# Minibinder variants against a lipocalin-family protein

The target was a lipocalin/cytosolic fatty-acid binding domain-containing protein from the FCB group.

Target sequence: MLILKTNIMKRNVLTLILVALGFSSCAQKETNLDLTTVKEFDINKYLGKWYEIGRYDHSFERGMVGTTAMYSLKEDGTIKVVNSGYKNSFEGKYKEVTGKAKFADKNNPAKLKVSFFLWFYGAYNILELDQENYSYVLVGSDSDKYLWILSRTPKLKDEDKEFLLKRAQERGYDTSKIIWVEQKESK

Starting binder: MTREERKKAFVKEFAEFAKSKGYDTEEFLEEAEKDGGDNNLLNYLLDDEDFTVEDLKEFAEFI

In silico complex, binder last:
């Protein structure tokens, strides 16, 4: 079968090239995540303040505590995003950055994209959501490098935390990588 | 490094990132000045004295 032999040869050559360049193991990990979003999402219920309860560590938030996100709807239909927090402790430097969000997929309102710089967008996917009260959410990107647990309150109920951790683990996320964010009650 | 020296290094890294995505460097710098680039995100990064150009390169790998 000429087609089968051709496909086998192309695959083997590509594999050898990728191994020689050191790409093979990192590329495979991201394909194992379950990135499916919630089936129902209403952006108007999602607006307002969210406390960050947990995150995967990344350079933009390294050392940050008291981190919050504020979402508001702009007149043009886009979403204003304000992320804020304190460096290393609540006595540390206050930092705030403003960005924008919009829907990433006209057929799935739970897939958003967020930009803090010009036309560069990162994926923002609603993976789990309290459908009754919009009191907690699990947010992911399109890779295994980012994960957030957000709450309307600075402390997440124990049962909600257990639920979100179980769901994250079932999706393929390494929950041992989650940094639990220091928050203050009603600041 | 001074805040101004760090600013120049970060702007250079952002410009190289934009160029790698196919944007003209001069056009990128003009748009960054107009649409809140340097005034908001850049200050957010500069206000963290421990944030380095290497940290910025790490972020750029994931957008």
């Amino acid at each position: 079968m000429l087609i089968l032999k051709t496909n086998i040869m192309k695959r083997n050559v590509l594999t050898l090239i990728l191994v020689a360049l050191g790409f093979s193991s990192c590329a495979q990990k991201e394909t194992n995540l379950d990135l499916t979003t919630v089936k129902e999402f209403d952006i108007n219920k999602y607006l307002g303040k969210w406390y960050e309860i947990g995150r995967y560590d990344h350079s933009f938030e390294r050392g940050m505590v008291g981190t919050t996100a504020m979402y508001s709807l702009k007149e043009d239909g886009t979403i204003k995003v304000v992320n804020s927090g304190y460096k290393n402790s609540f006595e540390g430097k206050y930092k705030e950055v403003t960005g924008k969000a919009k829907f990433a997929d006209k057929n799935n309102p739970a897939k958003l994209k967020v930009s803090f710089f010009l036309w560069f967008y990162g994926a923002y996917n609603i993976l789990e959501l309290d459908q009754e009260n919009y009191s907690y959410v699990l947010v992911g990107s399109d890779s295994d490098k980012y994960l957030w647990i957000l709450s309307r309150t600075p402390k997440l109920k124990d049962e909600d935390k257990e639920f979100l951790l179980k769901r994250a683990q079932e999706r393929g996320y390494d929950t041992s990588k989650i940094i639990w964010v220091e928050q203050k009650e009603s600041k | 490094m001074t805040r101004e020296e760090r600013k120049k290094a970060f702007v250079k890294e952002f410009a190289e990132f934009a160029k790698s995505k196919g944007y003209d460097t001069e056009e990128f710098l003009e748009e960054a000045e107009k649409d809140g680039g340097d005034n908001n995100l850049l200050n957010y990064l500069l206000d963290d004295e421990d944030f380095t150009v290497e940290d910025l390169k790490e972020f750029a790998e994931f957008i």

Every statement about binding here comes from a predicted interface, so structures and outcomes alike were computed, not measured.

## Helix 3 and the aromatic contacts around it

The first variant made three substitutions in the starting binder, the initial parent sequence. With F17W, L41W and Y44W, the modelled binder appeared to bind less tightly. Binder F17 had rested against target F120, and binder L41 against target F60, V97 and F117. Binder Y44 had lain along the target's K95–V97 strand while hydrogen bonding to its F60 backbone. The tryptophans may have been too bulky, but no reliable structure emerged to show it.

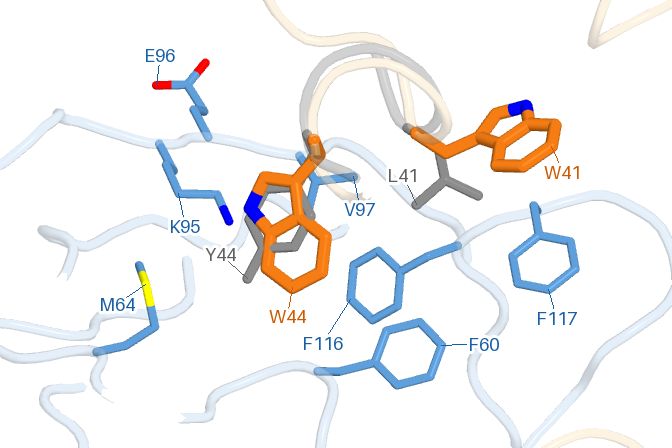
Y44W and L41W near target F60, V97 and F117, with old side chains in gray, new ones in orange and target residues in blue. These views use one predicted model apiece and draw its polar contacts as dashes; the discussion ignores those that don't recur across predictions.

Once F14M, N40S and L41F were in the sequence, predicted affinity was lower. Binder F14 and L41 had both leaned on target F117, while binder N40 only grazed target V97. Reshaping two partners of the same ring plausibly spoiled the fit, although the variant could not be placed with confidence.

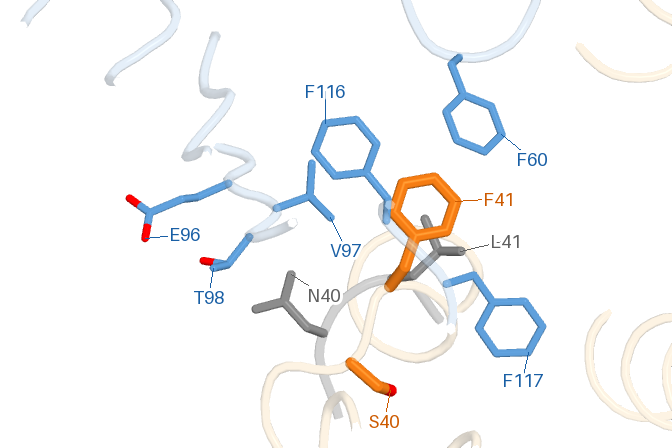
L41F and N40S, laid onto the parent's pose, beside target F60, V97, T98 and F117.

In silico, I63F alone was expected to lower affinity. The binder's terminal isoleucine had only brushed target Y121 and G122, and the phenylalanine variant gave no dependable pose, so the contacts did not explain the loss. The starting binder remained the parent sequence.

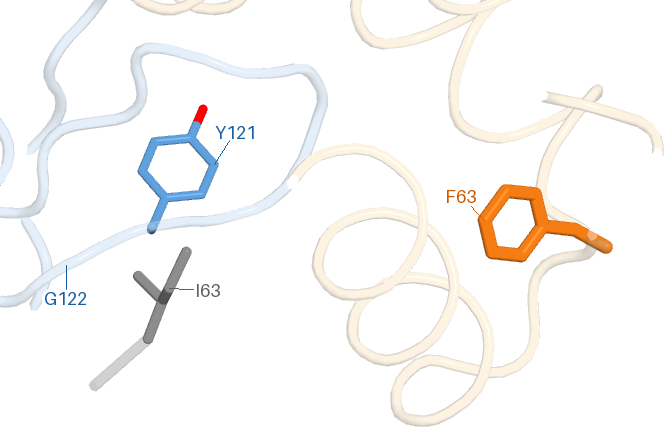
I63F, superimposed on the parent's pose, next to target Y121 and G122.

With V11I, D38F and N40S, the predicted association seemed to improve. Binder position 11 made no lasting target contact before or after. Binder D38 had made none either, but F38 reached target F117, bringing a nonpolar ring to a nonpolar patch. Binder S40 hydrogen bonded to the backbone of target T98, where asparagine had merely skimmed the strand.

Elsewhere, binder A18, L41 and F59 gained contacts with target F120, F116 and F117, respectively. That suggested a closer fit around the aromatic loop, though no single substitution could take the credit. All three were carried into the new parent sequence.

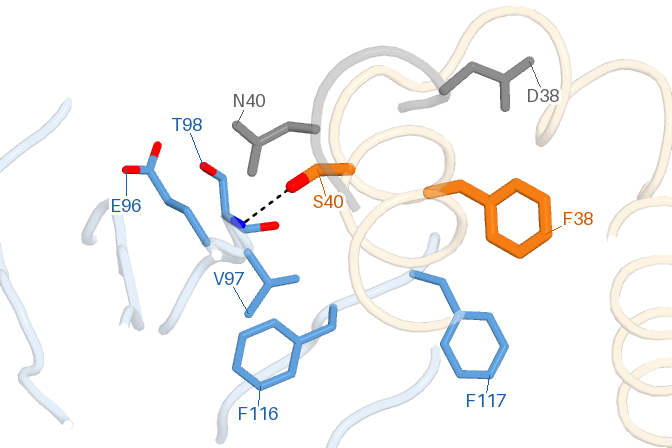
N40S and D38F with target V97, T98, F116 and F117.

With Y44N, D48Q and I63V, the binder appeared to bind far less tightly in the prediction, and its position became uncertain. In the parent, binder Y44 covered target F60 and K95–V97, binder D48 formed salt bridges with target K87 and K95, and binder I63 now nestled against target F117, F120 and Y121. Giving up a ring, a charge and some nonpolar bulk probably weakened several anchors at once.

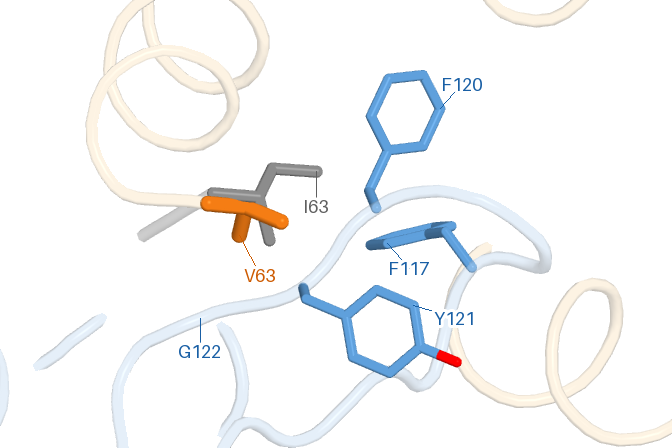
I63V among target F117, F120, Y121 and G122.

## The binder's loops

Once Y23D was in the sequence, computed affinity was essentially unchanged. Binder Y23 had touched target W119 and F120 and hydrogen bonded to W119. Aspartate kept both interactions with W119 but lost F120, while binder F51 and L56 picked up target F60. These shifts may have cancelled out, and the substitution was not kept.

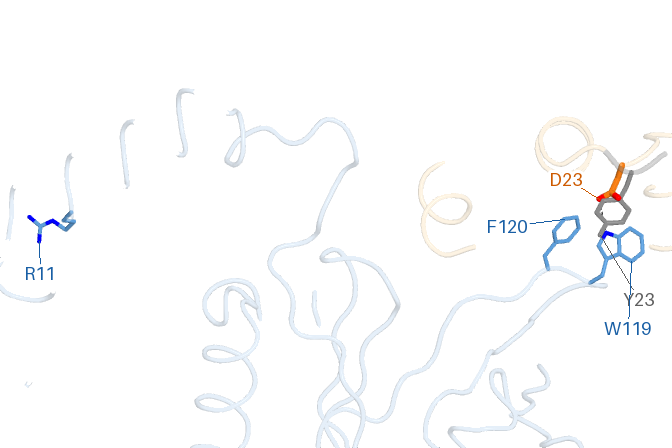
Y23D beside target R11, W119 and F120.

F51W was predicted to lower affinity for the target. Binder F51 had rested on target S59. Tryptophan kept that contact, added a hydrogen bond to the same residue's backbone and reached target F60. Nothing in these contacts explained the decline, a reminder that more contacts need not mean a better design.

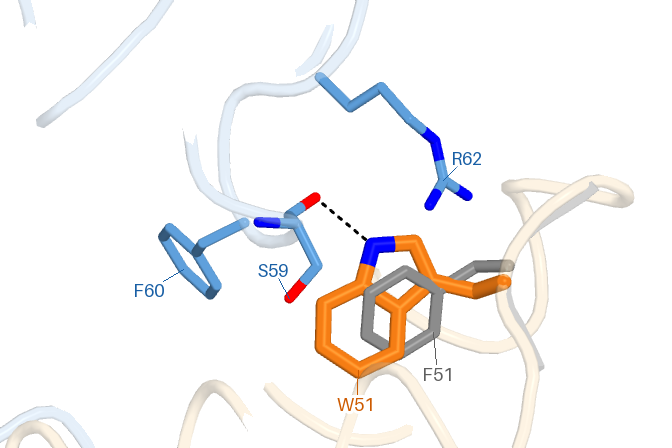
F51W with target S59, F60 and R62.

With D35W and G37Q, the modelled association seemed to deteriorate. Binder W35 lay against target L118, as the aspartate had. Binder G37 had scarcely reached the target, whereas glutamine met target G99 and F116 and hydrogen bonded to S115. However, binder A18 lost target F120 and binder F59 lost target F117, so the local gains may have cost some of the fit around the aromatic loop.

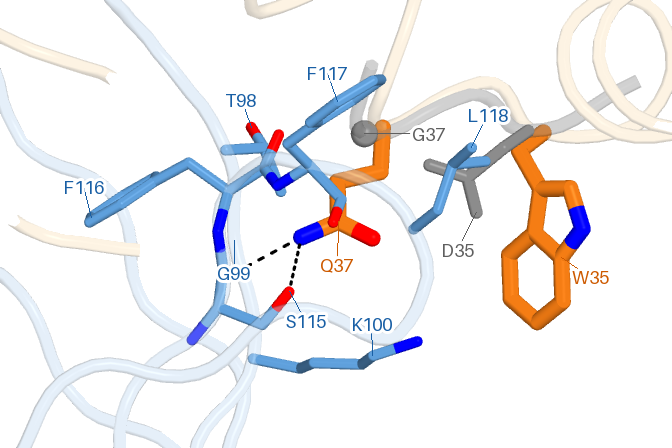
G37Q and D35W near target G99, S115, F116 and L118.

## Helices 2 and 3 against the target's strand and loops

With L41Y, Y44L and D48Y, the binder was predicted to bind far less tightly. Binder L41 had been enclosed by target F60, V97, F116 and F117, a nonpolar setting that may not accommodate tyrosine. The other substitutions removed the ring lying along target K95–V97 and the charge paired with target K87 and K95. No trustworthy pose remained to separate these effects.

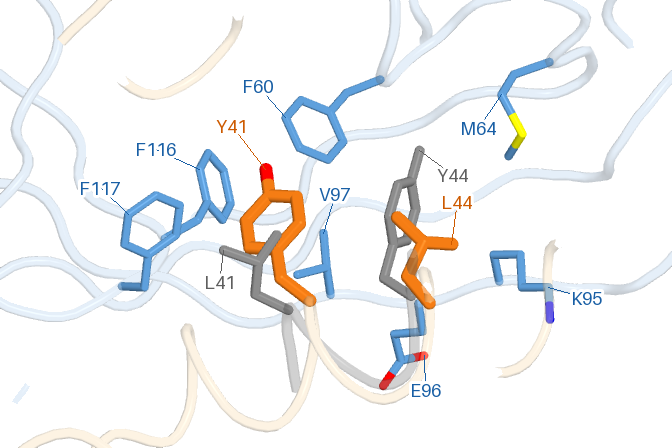
L41Y and Y44L facing target F60, K95, V97 and F117.

Once S40L was in the sequence, expected affinity was far lower. Binder S40 had hydrogen bonded to the backbone of target T98, which a leucine side chain cannot do. The variant had no reliable pose, but a reasonable inference was that a branched, nonpolar group sat poorly against the strand's polar backbone.

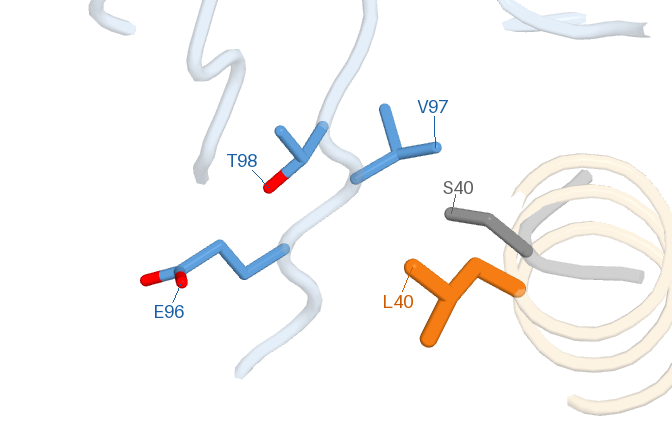
S40L opposite target E96, V97 and T98.

In silico, E31I with D47Y was expected to lower affinity sharply. Binder E31 had lain against target W119, and binder D47 against target K93. Both substitutions removed a negative charge, which might matter near the lysine, but without a credible structure the cause stayed open. The parent sequence still carried only V11I, D38F and N40S.

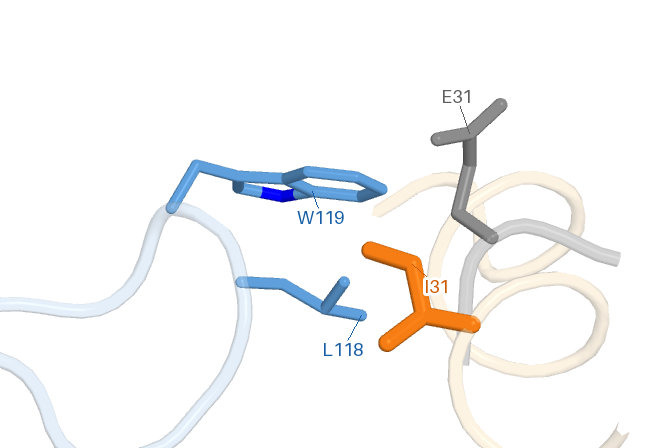
E31I, overlaid on the parent's pose, near target L118 and W119.

## The C-terminus and the face of helix 3

With I63F, now made in this parent sequence, the predicted association seemed to improve greatly. Binder I63 already touched target F117, F120 and Y121, and phenylalanine kept these while extending to F116. Binder E58 and F59 also gained hydrogen bonds to target S59. The substitution was carried forward.

The same change had fared worse in the starting binder, where position 63 hardly reached the target. The three intervening substitutions had apparently seated the terminus against the aromatic cluster, where a larger, flat side chain could be useful.

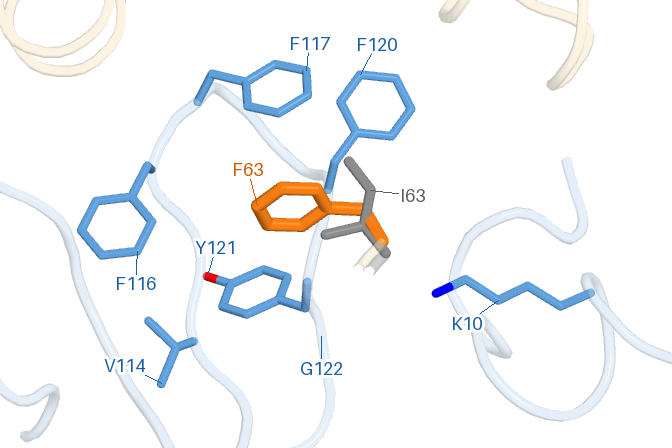
I63F among target F116, F117, F120 and Y121.

With A32M and Y44F, the modelled binder appeared to bind about as tightly. Binder position 32 only grazed target L118 either way. Binder F44 lost the hydroxyl's hydrogen bond to the target F60 backbone but retained the ring's packing and the backbone hydrogen bond to target K95. The ring therefore seemed to matter more than the hydroxyl, although a new bond from binder D35 to the target L118 backbone may have compensated. Neither substitution was kept.

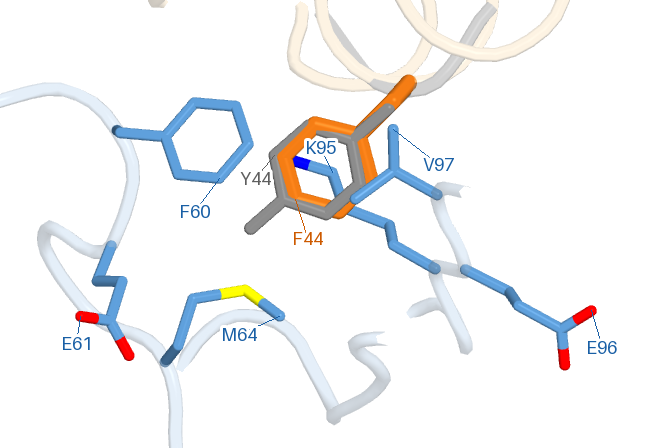
Y44F alongside target F60, K95, E96 and V97.

Once F28L, L41Y and Y44M were in the sequence, predicted affinity was far lower. Binder F28 had covered target L118 and F120, while binder L41 and Y44 shared target F60 and V97. The variant could not be positioned reliably. As before, enlarging position 41 and removing the ring at 44 accompanied a large loss, though neither was isolated.

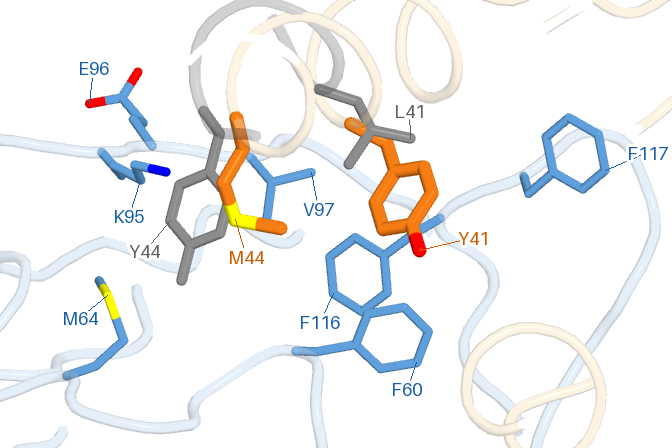
Y44M and L41Y near target F60, K95, V97 and F117.

G37L was computed to raise affinity for the target. Binder G37 had made only glancing contact with target T98 and F116, whereas leucine lay across target T98, G99 and K100. Binder D35 also gained a hydrogen bond to the target L118 backbone. Leucine plausibly covered the surface left open by target G99, which has no side chain. Glutamine had reached that glycine too, but was polar and came paired with D35W. G37L joined the parent sequence.

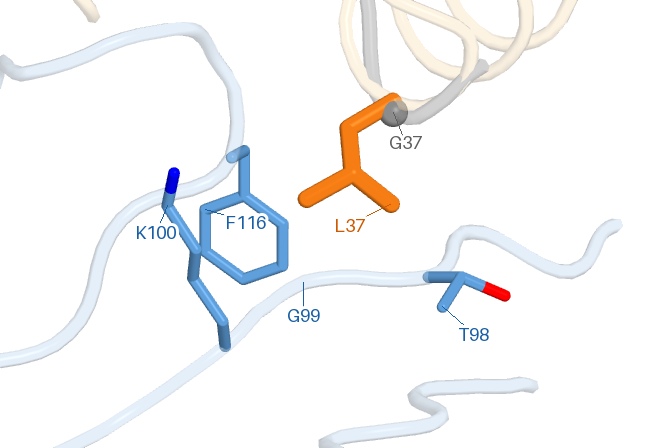
G37L with target T98, G99, K100 and F116.

## Helix 4 and neighbouring contacts

With E58Q, the predicted association seemed to hold. Binder E58 had formed a salt bridge with target R62 and a hydrogen bond to the target S59 backbone. Glutamine only skimmed target H58, S59 and Y146, and binder F59 lost its bond to target S59. These polar interactions apparently added little overall, perhaps because water competes for them. The parent kept E58.

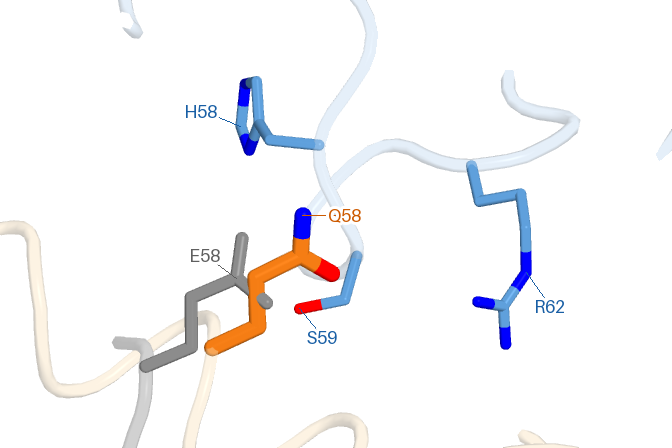
E58Q beside target H58, S59 and R62.

With F17M, D35F and F63R, the binder appeared to bind far less tightly in the model. Binder F17 had pressed on target F117 and F120, but methionine hardly reached F120. Binder F35 still touched target L118 without the aspartate's hydrogen bond. Binder R63 traded all its aromatic packing for a backbone-to-backbone hydrogen bond with target Y121.

Binder Y23 and F28 also lost target F120, and binder E58 exchanged its salt bridge for another hydrogen bond to target S59. Uncovering the aromatic loop was the likeliest cause, though no one substitution could be blamed.

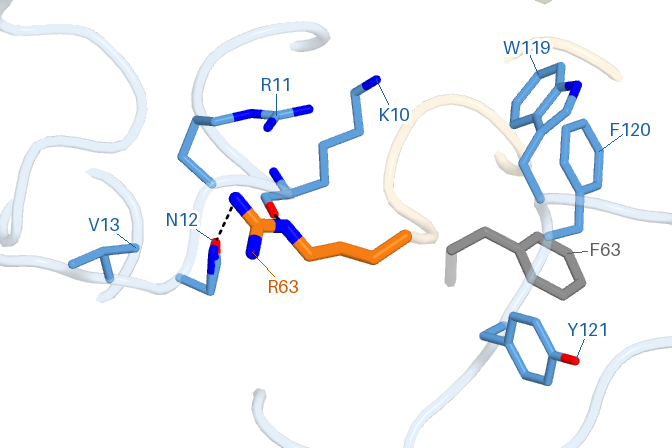
F63R near target W119, F120 and Y121.

Once S40N and A60L were in the sequence, predicted affinity was higher. In this parent, binder S40 only brushed target V97 and T98, and returning to the longer asparagine restored the hydrogen bond to the T98 backbone. Binder A60 had made no steady contact, while leucine reached target F117. Binder L41 lost target V97 and binder F62 lost target S141, but the gains apparently outweighed this. Either substitution could have been responsible, and both were kept.

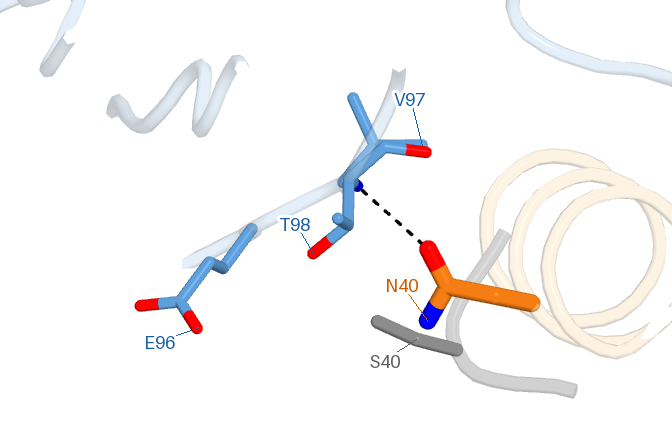
S40N opposite target E96, V97 and T98.

## What this target wants from a binder

The best design overall carried V11I, G37L, D38F, A60L and I63F. It was predicted to bind far better than the starting binder, with a confidently modelled interface.

Final sequence: MTREERKKAFIKEFAEFAKSKGYDTEEFLEEAEKDGLFNNLLNYLLDDEDFTVEDLKEFLEFF

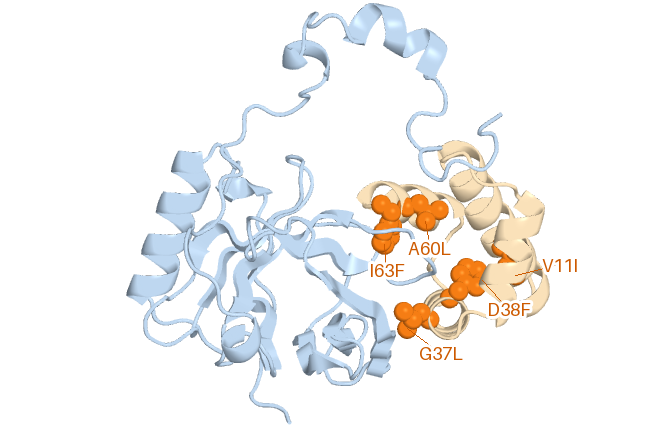
The whole final complex, with the target in pale blue, the binder in pale orange and side chains that differ from the start as orange spheres.

Above all, the predictions favored nonpolar cover for the target's F116–Y121 loop. Binder F14, F17, F28, F38, L41, L60 and F63 surrounded target F117, and several also reached F120. Phenylalanine at binder position 63 gave the largest gain, but only when the terminus already sat against that loop.

Along the target's K95–K100 strand, they favored leucine at binder position 37, a compact hydrogen-bonding residue such as serine or asparagine at 40, and tyrosine or phenylalanine at 44. Binder L41 bridged target F60 and the aromatic loop, and binder D48 paired with target K87 and K95. Binder positions 23 and 58 were more forgiving, accepting aspartate and glutamine, respectively.

The predictions disfavored leucine at binder position 40 and tryptophan at 51, each tested alone. Variants with an aromatic residue at 41, tryptophan or a nonaromatic residue at 44, no charge at 48, arginine at 63, or E31I with D47Y also fared worse. Those changes came only in combinations, so each is a less certain warning.